# Editing a minibinder against a GFA family protein

The starting design was an 89-residue helical minibinder, set against a GFA family protein from Alphaproteobacteria, or possibly one domain of it.

Target sequence: MERTAICCCGSLRVKVRGEPLRVVVCHCFQCQRRTGSVFSDNANFQRAQMIAVEGETKTFTRATERGGRMTFHFCPRCGSSVYWDFSLDPLTVGIAVGAFADPGFAKPVRSLFGVSRHHWVPDVEGAEAYLADQHGPRE

Starting binder: QIVLTADMTLDEFLEAYREQMREILVDKAGFTEEEFDDYWSDFETSERNPEGGNYKEYFDNVGEDDLNESFKDMADHADEPGYFSFLRQ

A model of the two together, with the target as the first chain:
């Protein structure tokens, strides 16, 4: 089964095959700033599942709390950040769930950075909730 | 070709992983030994952190065949300029 994640203007397109490894919500302030939303909804895929990238991208790289880097690929025309790489996990790519524009997309199984979750946003039922990243304490 | 398996110790996993990534990055993608050593030092430190690493999650969520397919896929992209730039810093 193939799905395509698409930026707001349509020029950056990322095609994947199969189901995501997992879907993760992140409440950290960096994800809030990047998305302009109160959290990010992220689909992690194996790199081999990403079968095509079409359109021009630009990148933004930032450090993470555990010493690695994330490199976000965004559309230079509309600014949508569609997919990203992890320097300490090169076999995984992240893709913005919202770029699939599919309300039937798999629900999150993990919720990160609950310490900065907006008070009105409920927990994701059944998801493993963490105070910070997935290597730290559970809520 | 080195095959990652779920019954490997962390040391065995890291040794096999290193051999695969070196073949891809140095032998095929043109990383210098210094660029590879910088990447590997960070990766190994992260995986050996008792509160970190992806080692067990790979086998819990992906499976041996799919992990080994991902190395083949990365090798197939090794001649694309910039494909591995996210590892060079």
């Amino acid at each position: 089964m193939e799905r395509t994640a698409i930026c707001c203007c349509g020029s950056l397109r990322v095609k994947v095959r199969g189901e995501p490894l997992r879907v993760v919500v992140c409440h950290c302030f960096q994800c809030q700033r990047r998305t302009g939303s109160v959290f990010s909804d992220n689909a992690n895929f194996q790199r081999a599942q990403m079968i095509a990238v079409e359109g021009e991208t630009k990148t933004f790289t930032r450090a993470t709390e555990r010493g690695g880097r994330m490199t976000f690929h965004f559309c230079p025309r509309c600014g949508s950040s569609v997919y990203w790489d992890f320097s300490l996990d090169p076999l995984t790519v992240g893709i913005a769930v919202g770029a699939f524009a599919d309300p039937g997309f798999a629900k999150p199984v993990r919720s990160l950075f609950g310490v900065s979750r907006h008070h009105w946003v409920p927990d994701v039922e059944g998801a493993e909730a963490y105070l910070a990243d997935q290597h730290g304490p559970r809520e | 070709q080195i095959v990652l398996t779920a019954d490997m110790t962390l040391d065995e996993f890291l040794e096999a992983y290193r051999e695969q990534m070196r073949e891809i990055l140095v032998d095929k993608a043109g990383f210098t030994e210094e660029e590879f050593d910088d990447y590997w030092s960070d990766f190994e430190t992260s995986e050996r952190n008792p509160e970190g690493g992806n080692y067990k999650e790979y086998f819990d969520n992906v499976g041996e065949d799919d992990l080994n397919e991902s190395f083949k896929d990365m090798a197939d992209h090794a001649d694309e300029p910039g494909y591995f730039s996210f590892l060079r810093q």

Much of the binder gathered around the target's loop from Ser87 to Leu91. Binder Tyr17, Tyr58, Phe71 and Met74 surrounded target Leu91, while the fifth helix brought Phe86 and Leu87 against target Pro90. To one side, binder Glu57 paired with target Arg22 and Arg110.

All structures and effects here came from a structural model, and remain plausible but untested predictions. Each round was compared with the best design so far, the template, and all edits were to the binder.

## Round 1: valine in place of Tyr17, arginine in place of Tyr58, phenylalanine in place of Asp66, methionine in place of Ser70

This combination ranked far lower and was dropped. Both tyrosines had rested on target Leu91, with Tyr58 also hydrogen-bonding to target Asp89. Binder Ser70 had bonded to target Gln46, which Asp66 only grazed. The variant had no reliable placement. Removing both rings from around the leucine may have been costly, but no edit could be singled out.

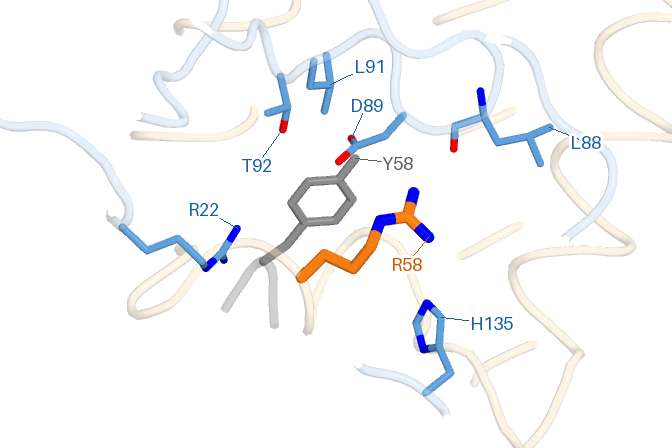
Arginine in place of Tyr58 near target Asp89 and Leu91, with the old side chain gray, the new one orange and target residues blue. Throughout, dashed lines are the polar contacts of just the one model drawn; the text goes by what most predictions agree on, which may be fewer bonds.

## Round 2: tyrosine in place of Phe71

The edit was expected to hurt, and the template stayed. Phenylalanine, in the fourth helix, had lain against target Leu91, whereas tyrosine hardly reached it. Binder Leu67 picked up that contact, but Tyr17 lost it and Met21 left target Pro90. The added hydroxyl probably suited this nonpolar cluster poorly.

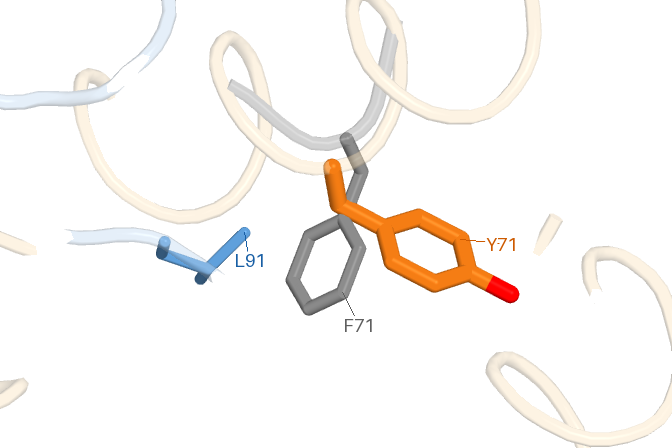
Tyrosine in place of Phe71, with target Leu91.

## Round 3: glycine in place of Leu87

Predicted to bind far more weakly, this variant was set aside. The leucine had covered target Ser87 and Pro90, and without it the model could not settle on a complex. Glycine offers no side chain for packing and tends to loosen helices, and either could have mattered.

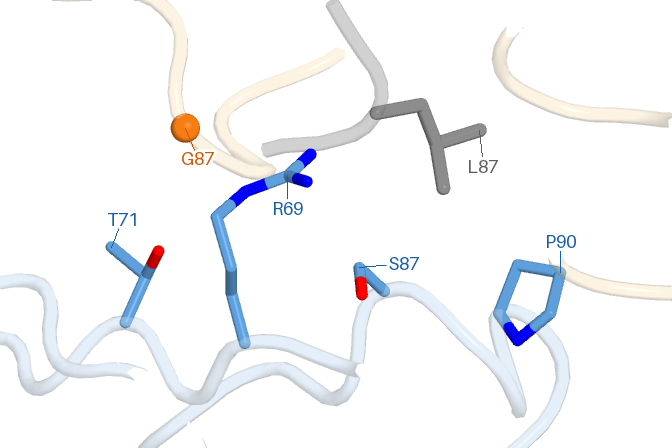
Glycine in place of Leu87, near target Ser87 and Pro90.

## Round 4: asparagine in place of Phe86

This edit was computed to be strongly unfavorable and was not kept. The binder's ring had nestled among target Arg47, Asp85, Phe86 and Pro90, while its backbone bonded to target Arg69. No dependable pose remained, presumably because a small polar amide could not fill that space.

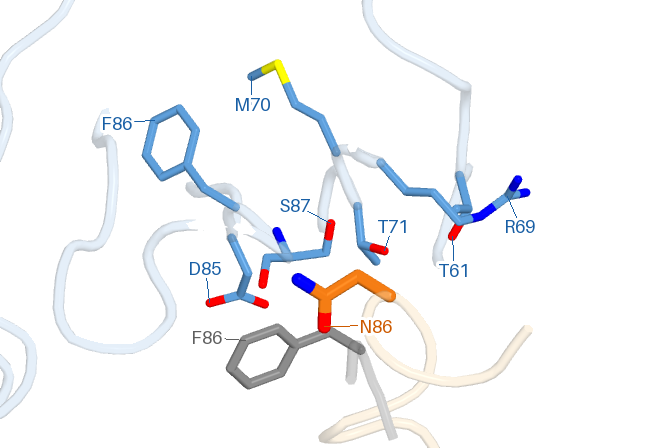
Asparagine in place of binder Phe86, near target Asp85, Phe86 and Ser87.

## Round 5: glutamate in place of Asp42

The variant ranked higher and became the template. Aspartate, in the second helix, had merely brushed target Leu88. Glutamate packed against it, formed a salt bridge with target Arg69 and hydrogen-bonded to the backbone of target Gly68. One extra methylene apparently brought the same charge within reach of its partners, outweighing binder Met21's loosened contact with target Pro90.

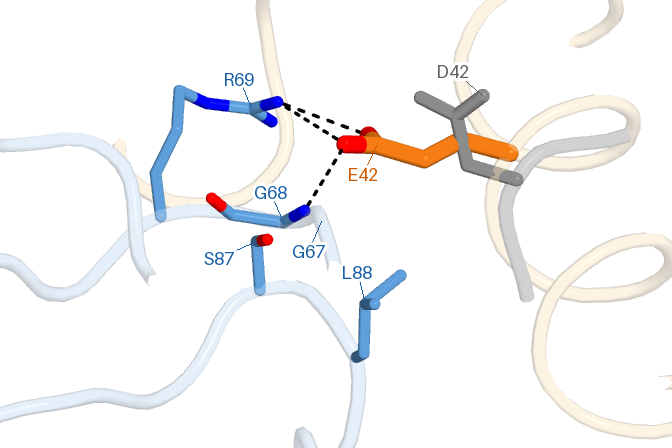
Glutamate in place of Asp42, with target Gly68, Arg69 and Leu88.

## Round 6: lysine in place of Ile2

The ranking was essentially unchanged, so the template stood. Neither residue, in the binder's opening loop, made lasting contact with the target. Binder Met21 returned to target Pro90 without evident benefit.

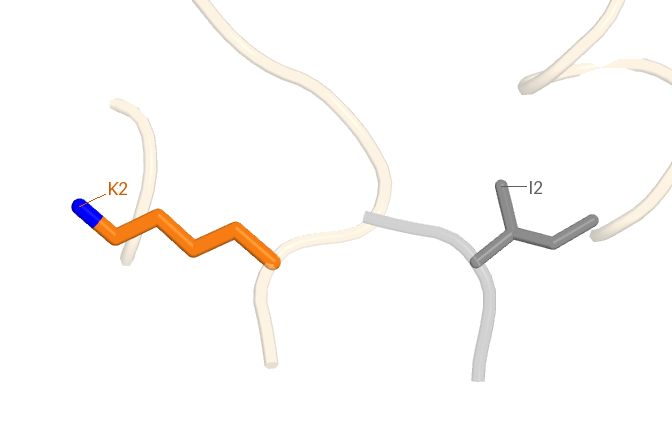
Lysine in place of Ile2, with no target residue near enough to draw.

## Round 7: tyrosine in place of Glu42

Tyrosine was expected to hurt badly, and glutamate stayed. The model found no convincing arrangement for the variant. A neutral ring could not keep the salt bridge to target Arg69, and since the shorter aspartate had managed without that bridge, bulk beside target Gly68 and Leu88 may also have contributed.

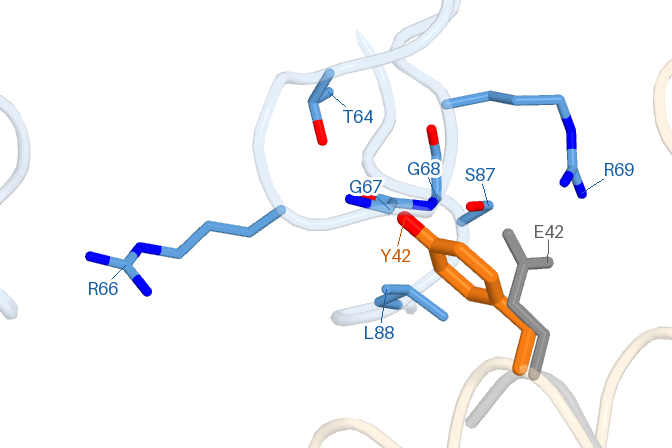
Tyrosine in place of Glu42, near target Gly68, Arg69 and Leu88.

## Round 8: aspartate in place of Arg88

This variant ranked far lower and was discarded. The arginine, in the binder's tail, had bonded to target Arg69 through its backbone, as aspartate could in principle also do. Yet the placement became uncertain, which the contacts did not explain.

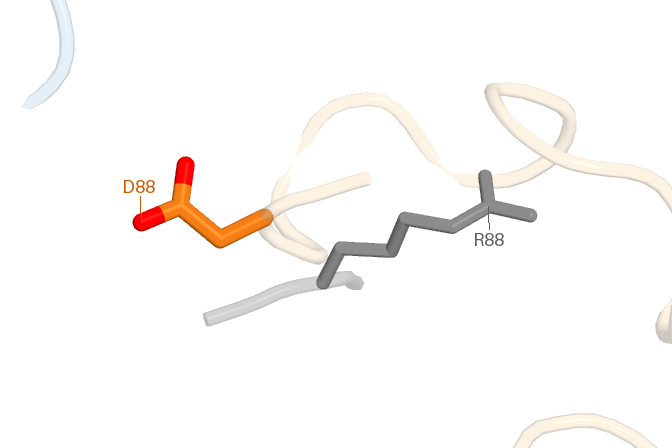
Aspartate in place of Arg88, with no target residue near enough to draw.

## Round 9: alanine in place of Val62

The alanine variant was predicted to bind much more weakly, leaving the template intact. Valine, in the third helix, had leaned on target Gln46, while alanine made no steady contact. A methyl group seemed too short to span the gap.

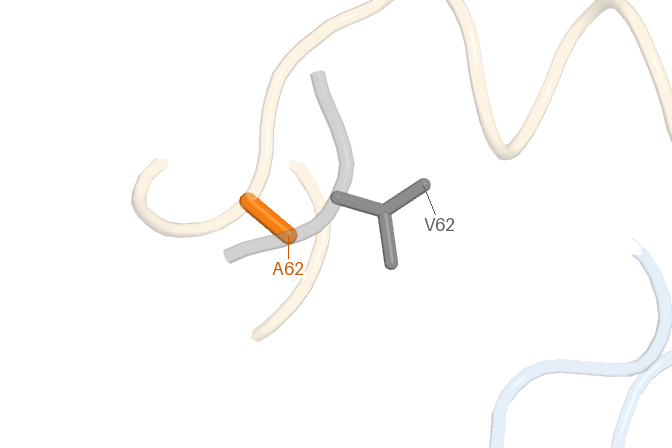
Alanine in place of Val62, with no target residue near enough to draw.

## Round 10: arginine in place of Met21, aspartate in place of Glu42, leucine in place of Glu51, lysine in place of Tyr58

Together these were computed to be highly unfavorable and were dropped, with no trustworthy pose emerging. Binder Met21 and Tyr58 had been touching the target only lightly. However, the set reversed the gain at position 42 and removed the charge that paired binder Glu51 with target Arg66. Those losses plausibly contributed, in unknown shares.

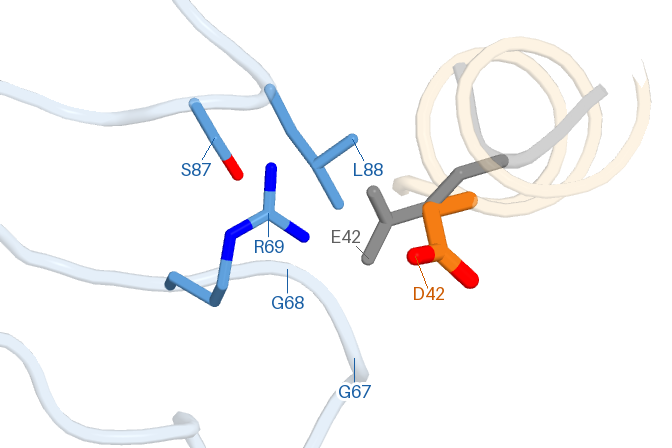
Aspartate in place of Glu42, near target Gly68, Arg69 and Leu88.

## Round 11: aspartate in place of Tyr58

The edit ranked lower and was not carried forward. Tyrosine had skimmed target Leu21, Gln46, Leu91 and Thr92. Aspartate put a negative charge close to target Asp89, and the likely repulsion was not offset by binder Phe86 gaining contact with target Thr71.

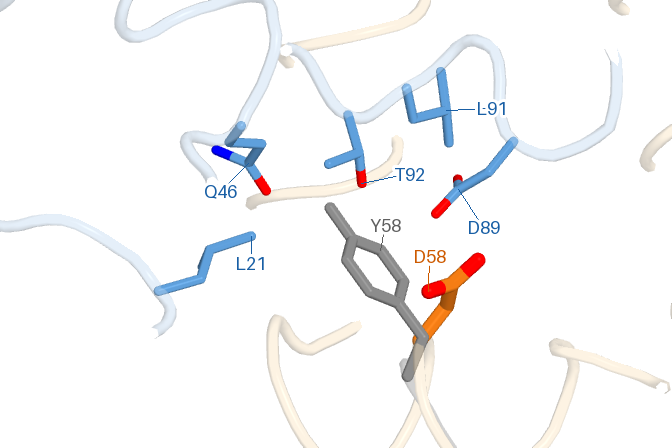
Aspartate in place of Tyr58, with target Leu21, Asp89 and Leu91.

## Round 12: isoleucine in place of Met74

This edit was computed to be about neutral, and methionine was retained. Both side chains lay against target Arg47 and Leu91, suggesting that either hydrophobic shape would serve. New contacts from binder Ser46 to target Leu88 and binder Phe86 to target Ser87 brought no clear advantage.

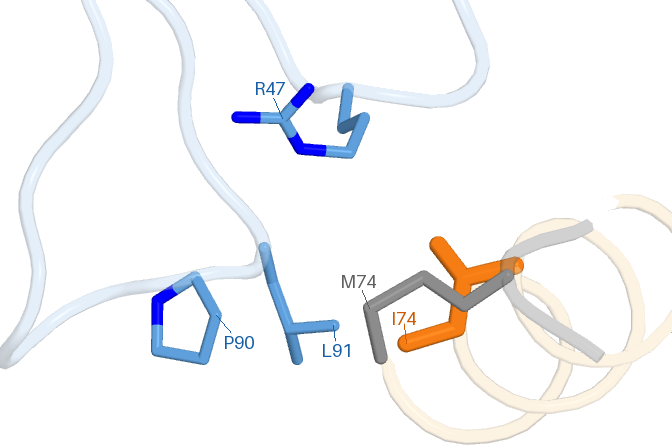
Isoleucine in place of Met74, with target Arg47, Pro90 and Leu91.

## Round 13: tyrosine in place of Phe43, phenylalanine in place of Asn61, arginine in place of Glu69, leucine in place of Phe86

The group was expected to hurt severely and was abandoned. Binder Phe43 had rested on target Leu88, Asn61 had grazed target Arg22, and Glu69 had held no steady contact. The variant could not be placed with confidence. Losing the well-surrounded ring of binder Phe86 was a reasonable suspect, though leucine was never tried alone.

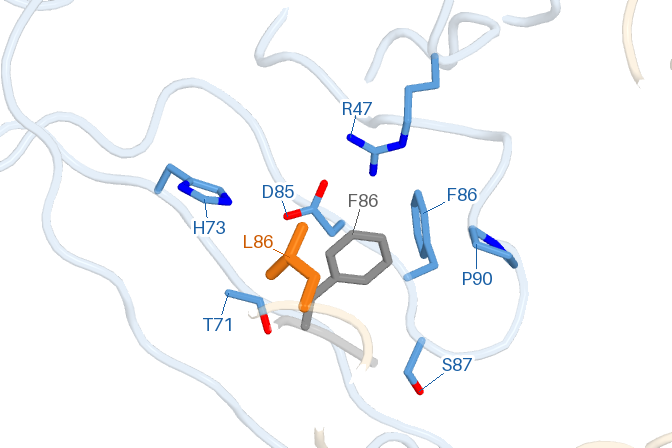
Leucine in place of binder Phe86, near target Arg47, Asp85, Phe86 and Pro90.

## Round 14: alanine in place of Ser46, glutamine in place of Glu51, phenylalanine in place of Tyr58, valine in place of Asp73

Predicted binding was weaker, so the template held. The binder's Ala46 settled onto target Leu88, Phe58 onto target Asp89 and Leu91, and Val73 kept the contact with target Ala48. The fourth helix also gained contacts with target Gln46 and Ala48. Binder Gln51, however, traded a salt bridge to target Arg66 and a backbone bond to target His135 for a backbone bond to that arginine. This may have outweighed the added packing, but the edits were not separated.

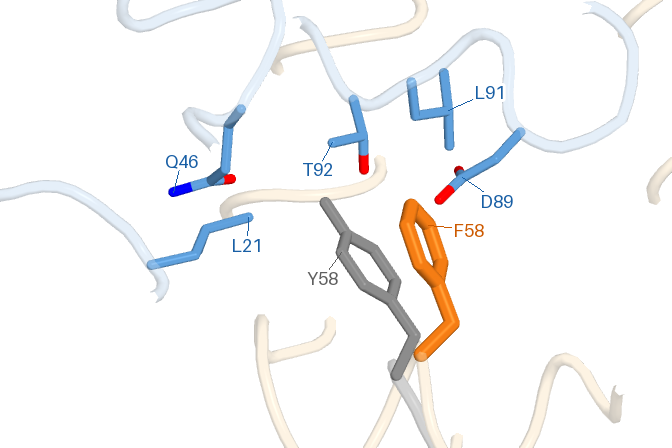
Phenylalanine in place of Tyr58, with target Leu21, Asp89 and Leu91.

## Round 15: alanine in place of Tyr17, threonine in place of Glu42, arginine in place of Glu51, asparagine in place of Ser70

This set ranked far lower and went no further. Binder Tyr17 and Ser70 had made only glancing contacts, but the glutamates had paired with target Arg69 and Arg66. Threonine removed one charge and arginine reversed the other, which might explain why no credible pose was found.

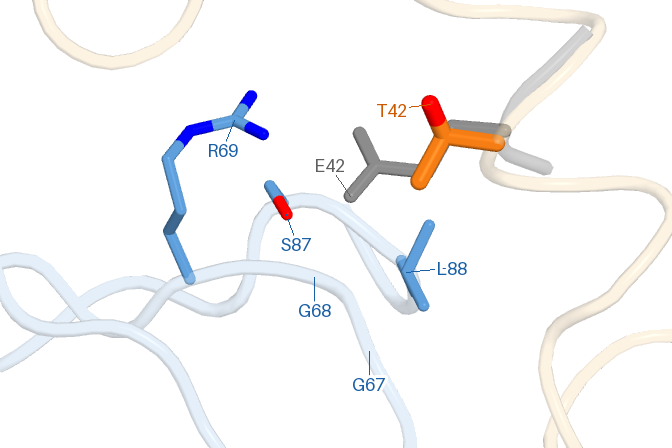
Threonine in place of Glu42, near target Gly68, Arg69 and Leu88.

## Round 16: phenylalanine in place of Gly53, methionine in place of Asn54, aspartate in place of Asn61, phenylalanine in place of Val62

The resulting design was predicted to bind more tightly and became the template. Binder Phe62 extended valine's contact with target Gln46 to target Leu21 and Leu91, and Asp61 turned a faint touch on target Arg22 into a salt bridge. At previously unengaged positions, binder Met54 lay against target Asp89 and Phe53 brushed target His135. Binder Asp66 also hydrogen-bonded to target Gln46. Fuller packing and matched charge probably both helped, though the credit belonged to the group.

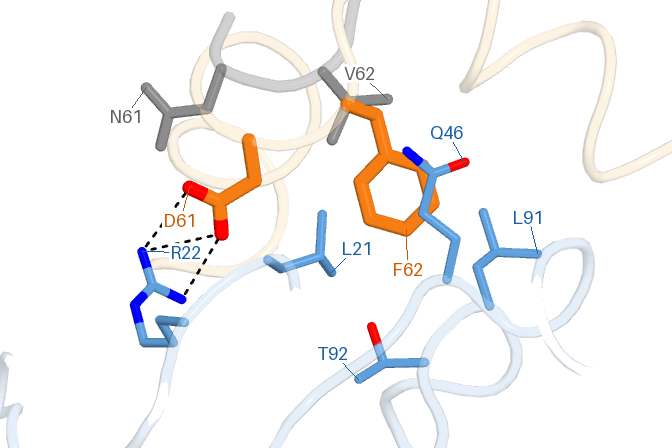
Phenylalanine in place of Val62 and aspartate in place of Asn61, with target Leu21, Arg22, Gln46 and Leu91.

## Round 17: tyrosine in place of Phe71

On this template the edit was computed to be strongly unfavorable, and phenylalanine remained. Tyrosine lost steady contact with target Leu91, and binder Asp66 came away from target Gln46. As in round 2, the hydroxyl appeared to disturb its neighbors, now at greater cost.

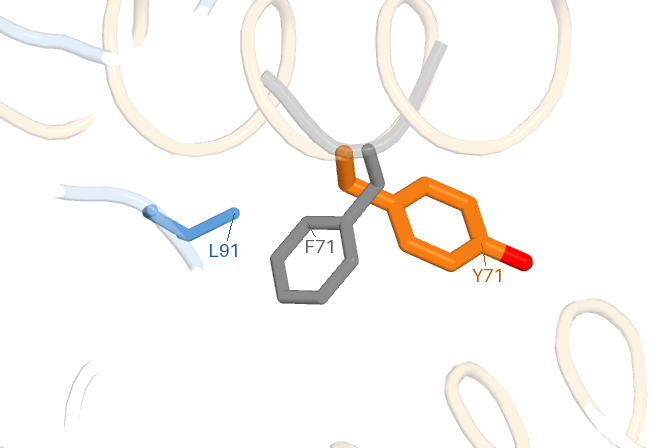
Tyrosine in place of Phe71, shown with target Leu91.

## Round 18: tryptophan in place of Tyr39

Tryptophan was expected to help and was kept. Tyrosine, in the second helix, had only skirted target Ser87 and Pro90. Tryptophan lay against the proline and hydrogen-bonded to the serine's backbone, while binder Tyr17 firmed up against target Leu91. The indole likely suited this spot because it offers both a broad face and an NH donor.

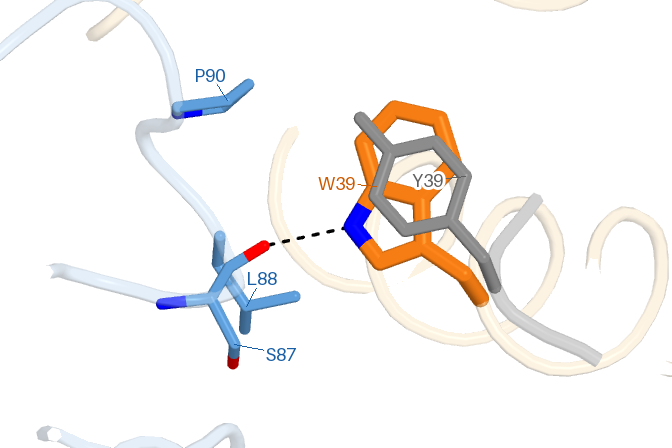
Tryptophan in place of Tyr39, with target Ser87, Leu88 and Pro90.

## The design that emerged

The best design carried Trp39, Glu42, Phe53, Met54, Asp61 and Phe62 from rounds 5, 16 and 18. It ranked far higher than the start, and its interface was predicted with confidence.

Final binder: QIVLTADMTLDEFLEAYREQMREILVDKAGFTEEEFDDWWSEFETSERNPEGFMYKEYFDDFGEDDLNESFKDMADHADEPGYFSFLRQ

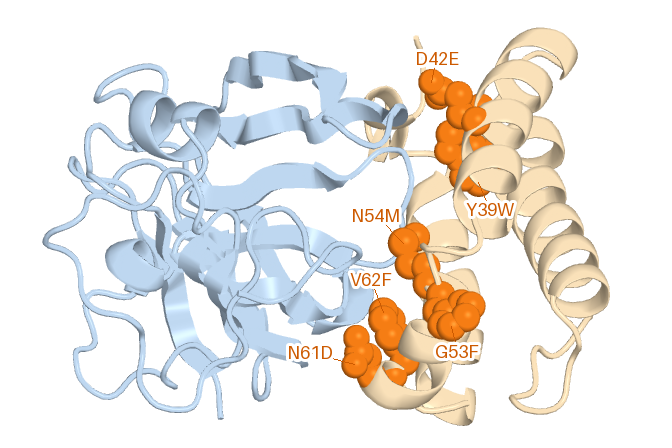
The final complex, with the target pale blue, the binder pale orange and side chains that differ from the start as orange spheres.

## What this target wants

The predictions favored nonpolar cover around target Pro90 and Leu91. On the binder, that meant phenylalanine at 71 and 86, leucine at 87, methionine or isoleucine at 74, and tryptophan at 39, which also bonded to the target's backbone. Position 62 seemed to need bulk, with phenylalanine supported as part of a group.

Around this core, the model favored acids that reached the target's arginines: glutamate at binder position 42 for Arg69 and, less certainly, aspartate at 61 for Arg22. It disfavored shrinking binder positions 62, 86 or 87, adding a hydroxyl at 71, putting tyrosine at 42, placing an acid at 58 beside target Asp89 and, for unclear reasons, aspartate at 88.